A helical protein surface that mixes aromatic and aliphatic side chains with charged ones poses a chemical problem: a binder must cover the greasy groups without leaving polar ones buried and unpaired. Here the surface belongs to a tetratricopeptide repeat-containing protein from Noviherbaspirillum humi, and the binder is a nanobody, numbered sequentially along its chain rather than by an antibody scheme. All structures and effects on binding are computed, and none has been tested experimentally.

Target sequence: MPTLASYHDRDLARQILLCAAERDPGNALHYLGLGDLCFSEGRLPEAKFNYRFAILLAPRDARGYARLGMAYERSGQYRFARTYYRKARFLSPGVTQYGFAIQRVALKCREDVDNEPY

Starting nanobody: EVQLVESGGGLVQAGGSLRLSCAASGFTVSSYGMYWYRQAPGKEREWVAAIFKSGRTLYADSVKGRFTISRDNSKNTVYLQMNSLKPEDTAVYYCNVWIYSDDELDRQYWGQGTQVTVSS

At the start, the binder's Tyr35, Trp47, Ala50, Phe52 and Leu58 gather around target Phe53. Its third binding loop, CDR3, lies across target Arg52 and reaches toward Tyr72, Phe80 and Tyr84. Each step mutates the running best, which stays in place unless a variant outranks it.

In step 1, the Asp103→Ala variant probably binds the target much worse. This CDR3 aspartate only grazes target Phe80, yet with alanine there the complex has no reliable pose. So light a contact does not explain the loss.

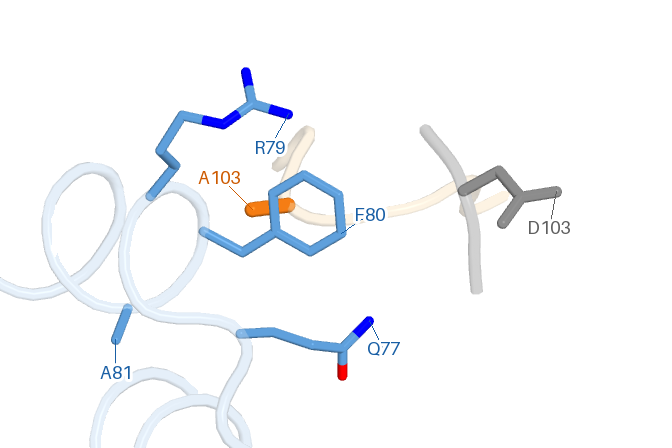
Asp103→Ala, overlaid on the earlier pose near target Gln77, Arg79 and Phe80, with the old side chain gray, the new one orange and target residues blue. Only one of the repeated predictions is pictured each time, with dashes for its possible hydrogen bonds; the discussion ignores those that don't recur across predictions.

In step 2, there is reason to expect that Phe52→Gln makes binding far weaker. The CDR2 phenylalanine rests against target Phe49 and Phe53, while the glutamine variant cannot be placed with confidence. A flexible, polar amide is presumably a poor partner for these rings.

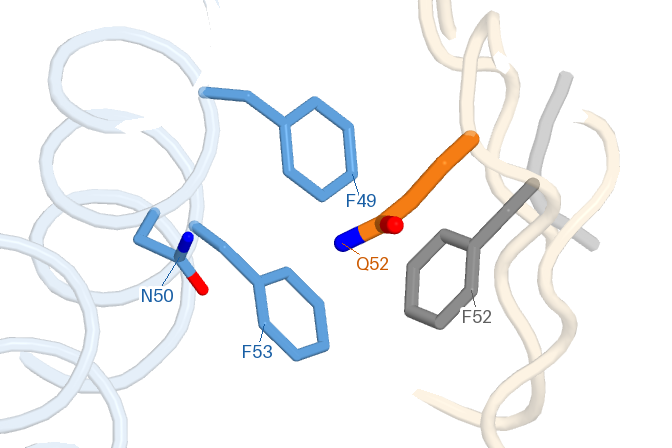
Phe52→Gln beside target Phe49, Asn50 and Phe53.

Step 3, Leu58→Met, is likely a setback. Leucine in this CDR2 position packs against target Tyr31 and Phe53, and methionine keeps both while also reaching Pro25. The wider reach brings no predicted benefit, perhaps because a flexible chain costs more to hold still.

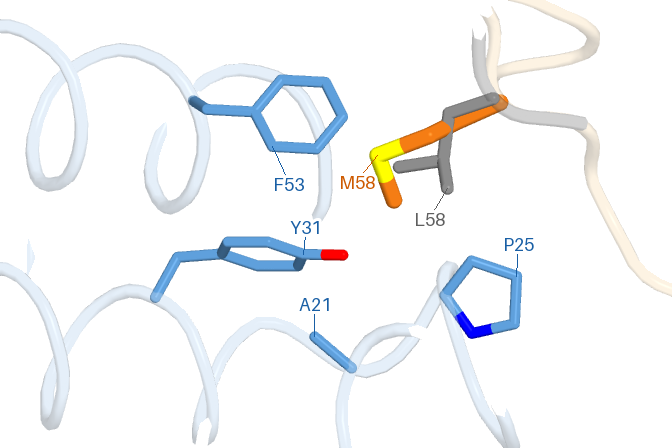
Leu58→Met among target Pro25, Tyr31 and Phe53.

For step 4, Phe52→Tyr, the binding outlook is likely very negative. Tyrosine retains the ring that meets target Phe49 and Phe53, but no dependable pose emerges. The added hydroxyl may be too bulky or too polar for this spot.

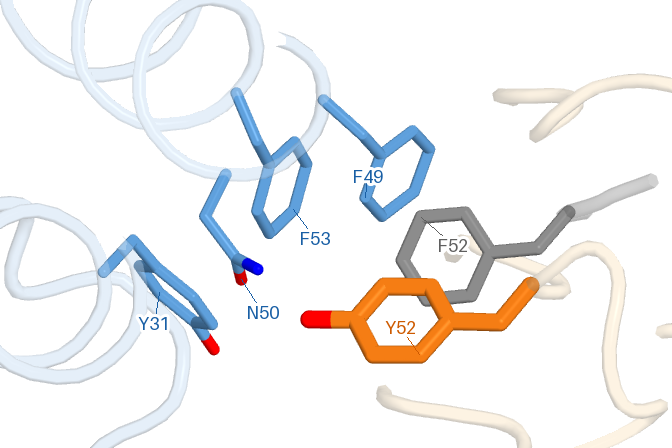
Phe52→Tyr with target Tyr31, Phe49 and Phe53.

Judged against the running best, Asp106→Ser in step 5 confers greatly diminished predicted binding. This CDR3 aspartate forms a salt bridge with target Arg52, and both hydrogen-bonds to and packs against target Tyr72 and Tyr84. Serine leaves the pose uncertain, plausibly because a short, neutral side chain cannot stand in for a carboxylate among these hydrogen-bond donors.

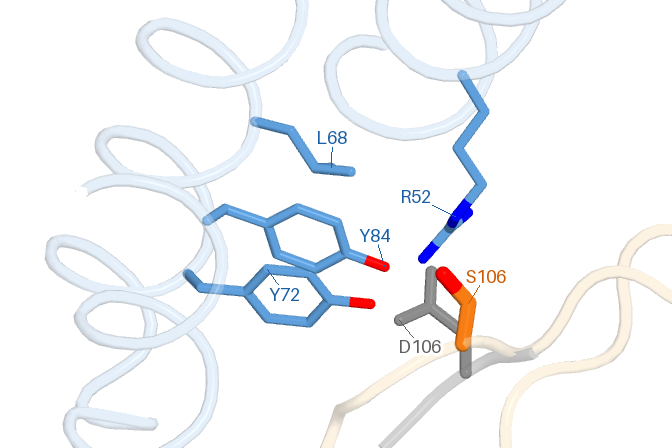
Asp106→Ser, overlaid on the earlier pose near target Arg52, Tyr72 and Tyr84.

Per the model, Phe52→Leu in step 6 probably impairs recognition of the target severely. Leucine is hydrophobic but lacks the flat face that phenylalanine offers target Phe49 and Phe53, and the variant finds no convincing placement. Greasiness alone appears insufficient.

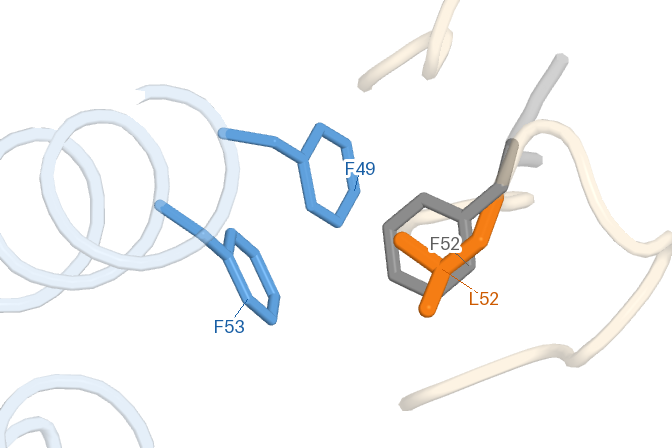
Phe52→Leu next to target Phe49 and Phe53.

In step 7, the Tyr100→Met variant probably binds much worse. The CDR3 tyrosine lies against target Arg52, and rings often pair well with arginine's flat, charged end. Methionine keeps bulk without the ring, and the modelled complex becomes unreliable.

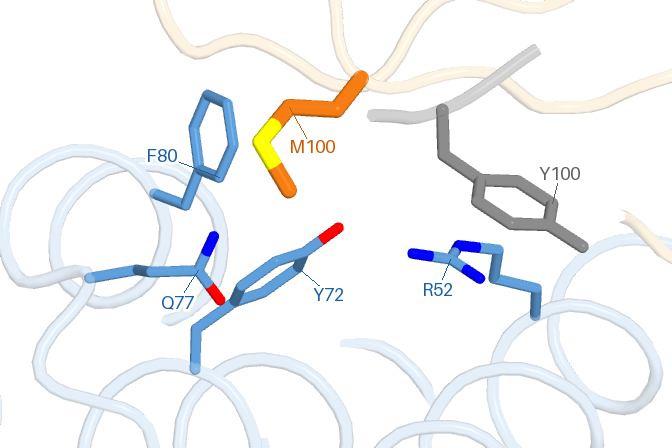
Tyr100→Met near target Arg52, Tyr72 and Phe80.

In step 8, there is reason to expect that Tyr59→Val makes binding stronger. Both residues merely brush target Pro25 from CDR2, so the effect seems indirect. Elsewhere, binder Gln108 now packs against target Leu56, and binder Asp61 no longer sits close to the like charge of target Asp24. Either shift could help. Val59 is carried forward.

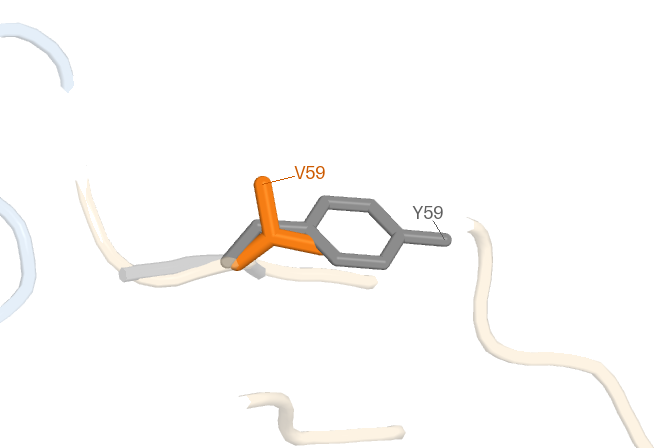
Tyr59→Val, with no target residue close enough to be drawn.

Step 9, Phe52→Leu on the Val59 background, is likely a major setback. Once again, removing the ring that meets target Phe49 and Phe53 leaves no trustworthy pose.

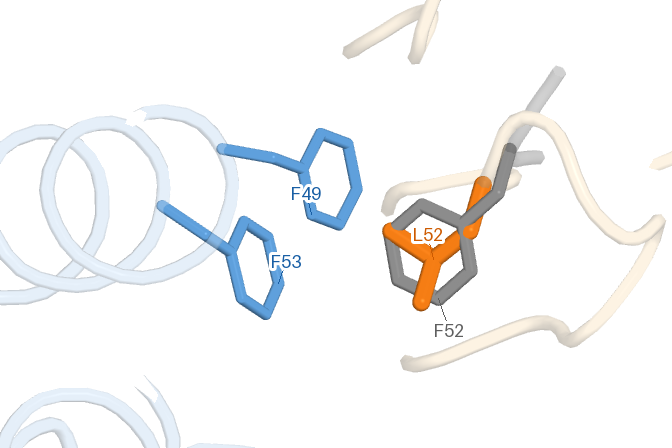
Phe52→Leu alongside target Phe49 and Phe53.

For step 10, Val59→Ile with Asp106→Leu, the binding outlook is likely very negative. Val59 hardly touches target Pro25, whereas Asp106 pairs with target Arg52 and hydrogen-bonds to target Tyr72, which a leucine side chain cannot do. The variant's placement is uncertain. Position 106 is the natural suspect, but this step cannot separate the mutations.

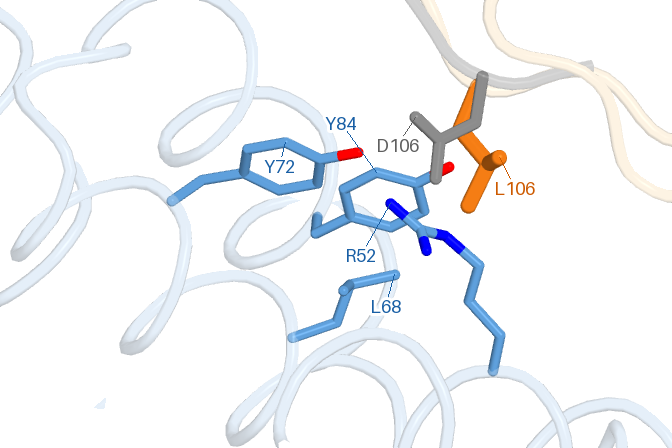
Asp106→Leu, overlaid on the earlier pose near target Arg52, Tyr72 and Tyr84.

Judged against the running best, Asp103→Thr in step 11 is predicted to confer sharply diminished binding. The aspartate still only skims target Phe80, but threonine, although polar, yields no credible pose. The contacts again offer no explanation.

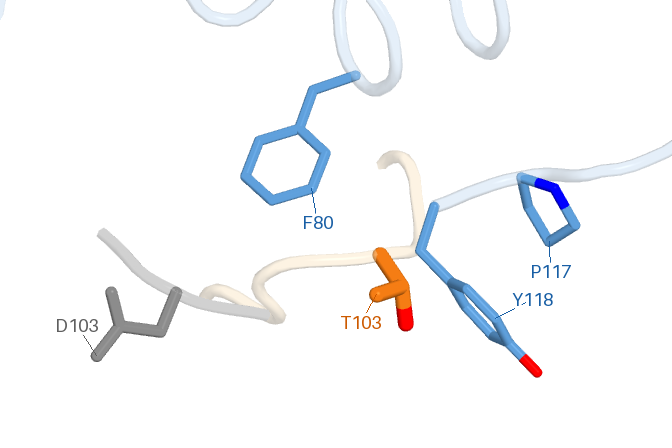
Asp103→Thr, overlaid on the earlier pose near target Phe80, Pro117 and Tyr118.

Per the model, Tyr100→Gly in step 12 probably enhances recognition of the target. Glycine keeps only a trace of tyrosine's contact with target Arg52, and the interface rearranges. Binder Asp106 gives up its salt bridge to that arginine and settles against target Phe80, while binder Leu105 leaves target Phe80 and Thr83. Farther away, binder Arg56 gains a salt bridge with target Glu22, and binder Asp61 returns to the vicinity of target Asp24. Glycine's backbone freedom may let CDR3 seat itself in a way that neither tyrosine nor methionine allows. The running best now carries Val59 and Gly100.

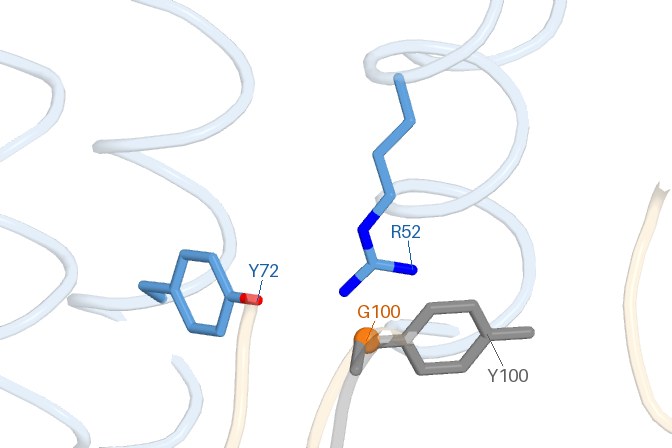
Tyr100→Gly beside target Arg52 and Tyr72.

In step 13, the Tyr35→His variant probably binds far worse. This CDR1 tyrosine packs against target Phe53 and Leu56, and with histidine the pose cannot be trusted. The smaller, more polar ring may cover these hydrophobic residues poorly.

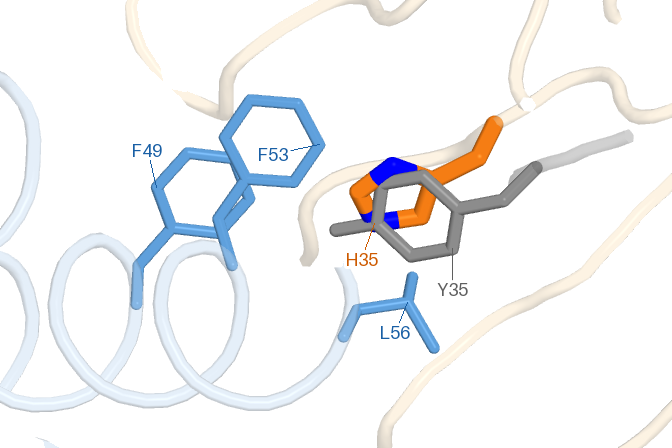
Tyr35→His with target Phe49, Phe53 and Leu56.

In step 14, there is reason to expect that Phe52→Leu, now alongside Gly100, makes binding much weaker. Phenylalanine's packing on target Phe49 and Phe53 again gives way to an uncertain pose, so the preference for this ring persists across backgrounds.

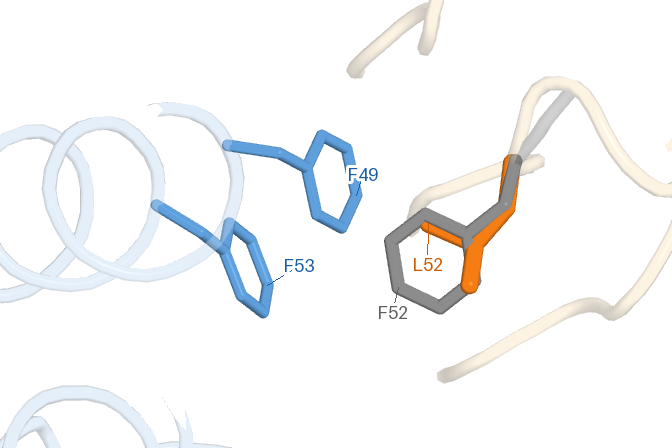
Phe52→Leu, overlaid on the earlier pose near target Phe49 and Phe53.

Step 15, Trp98→Leu with Asp106→Trp, is likely a large setback. In CDR3, Trp98 spans target Arg52, Ile55, Leu56, Leu68 and Tyr84, while Asp106 hydrogen-bonds to target Tyr72 and Tyr84. The variant shrinks a broad hydrophobic surface and replaces a compact acid with a bulky ring, and it has no reliable pose. Either change could be responsible.

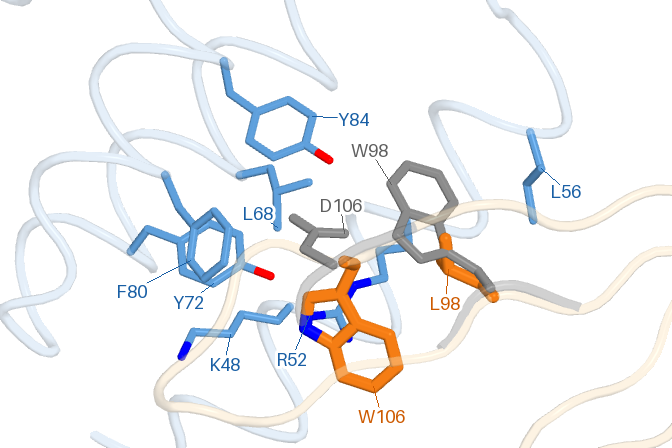
Trp98→Leu and Asp106→Trp, overlaid on the earlier pose near target Arg52, Leu56, Leu68, Tyr72 and Tyr84.

For step 16, Asp106→Leu alone, the binding outlook is likely very negative. Leucine is close to aspartate in shape and could in principle pack against target Tyr72, Phe80 and Tyr84, yet no convincing complex results. Since the salt bridge is already absent from the running best, the loss points to the hydrogen bonds with the tyrosines.

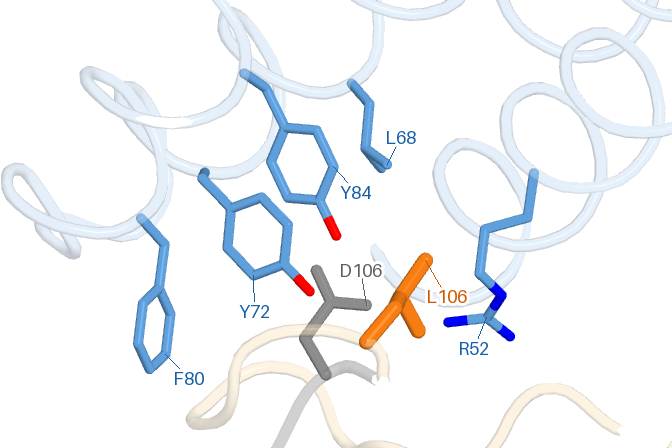
Asp106→Leu among target Arg52, Tyr72, Phe80 and Tyr84.

Judged against the running best, Gly100→Asn in step 17 confers much poorer predicted binding. Glycine scarcely touches target Arg52, and asparagine leaves the binder without a clear placement. Like methionine, it may fail because it offers neither tyrosine's ring nor glycine's freedom.

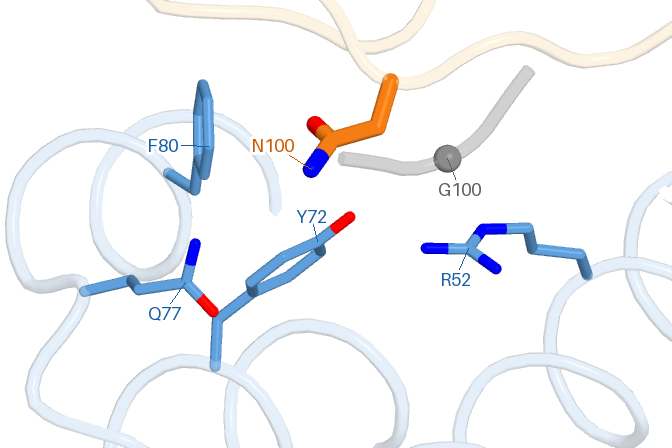
Gly100→Asn near target Arg52, Tyr72 and Gln77.

Per the model, Leu58→Pro with Gln108→Val in step 18 probably enhances recognition. By now Leu58 packs only against target Pro25, and proline does the same. In CDR3, valine brushes target Leu56 as lightly as glutamine does, and a hydrogen bond from binder Lys64 to the backbone of target Glu22 disappears. The contacts do not account for the gain. Proline may stiffen CDR2, or valine may suit its nonpolar neighbor, but neither mutation is tested alone. Both are carried forward.

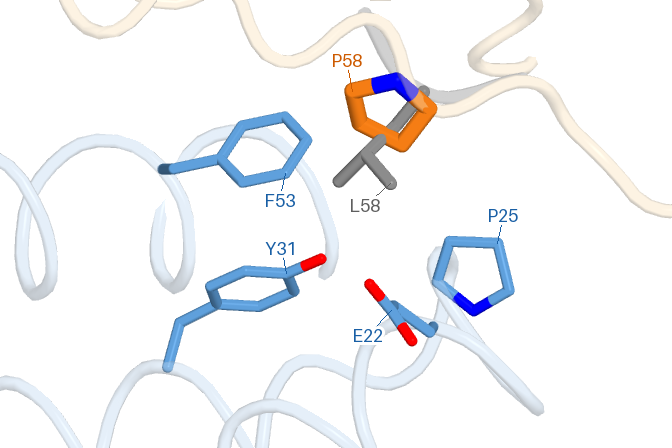
Leu58→Pro with target Pro25, Tyr31 and Phe53.

In step 19, the Asp103→Tyr variant probably binds much worse. Tyrosine grazes target Gln77 and Phe80 just as aspartate does, and new packing even appears between binder Tyr37 and target Leu56, and between binder Asp102 and target Gln77. These contacts do not explain the drop. With alanine and threonine also disfavored, the aspartate may matter for its charge or for the shape of the loop.

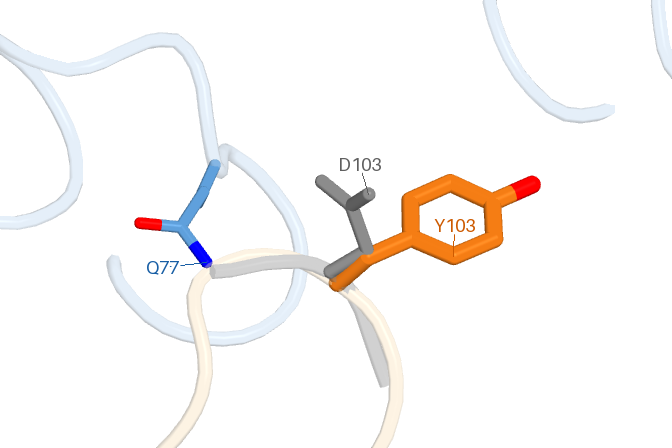
Asp103→Tyr next to target Gln77.

The overall best is the design from step 18, carrying Leu58→Pro, Tyr59→Val, Tyr100→Gly and Gln108→Val. It has a confidently modelled interface and is predicted to bind far better than the starting nanobody.

Final nanobody: EVQLVESGGGLVQAGGSLRLSCAASGFTVSSYGMYWYRQAPGKEREWVAAIFKSGRTPVADSVKGRFTISRDNSKNTVYLQMNSLKPEDTAVYYCNVWIGSDDELDRVYWGQGTQVTVSS

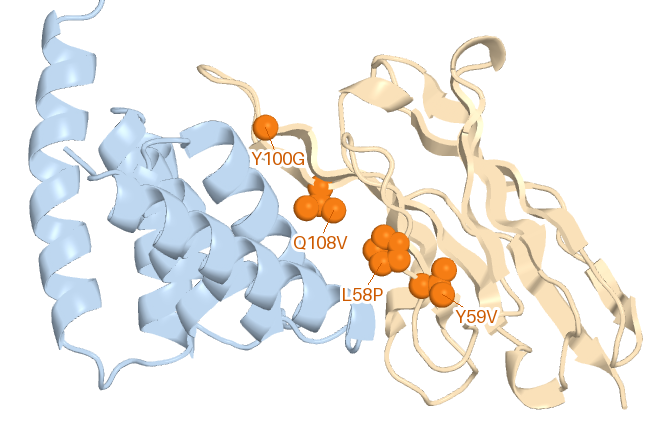
The whole final complex, with the target pale blue, the binder pale orange and the side chains that differ from the start as orange spheres.

For this target, the predictions favor an aromatic core over the hydrophobic patch formed by its Phe49, Phe53 and Leu56. Binder position 52 wants phenylalanine specifically, and position 35 prefers tyrosine to histidine. Binder Trp47 and Trp98 extend the cover, although neither is tested alone. At the polar edge, the predictions favor Asp106 hydrogen-bonded to target Tyr72 and Tyr84, even without a salt bridge, and they favor keeping Asp103 despite its faint contact. Binder Tyr37 and Asp102 add hydrogen bonds to target Leu56 and Gln77, and binder Glu44 pairs with target Arg60, all untested by mutation.

The modelled gains come from smaller residues around that core: valine at binder position 59, glycine at 100, and proline at 58 together with valine at 108. The changes to avoid are polar or non-aromatic substitutes for the core rings, neutral replacements for Asp103 or Asp106, methionine at 58, and methionine or asparagine at 100. Added contacts alone are no sign of better predicted binding.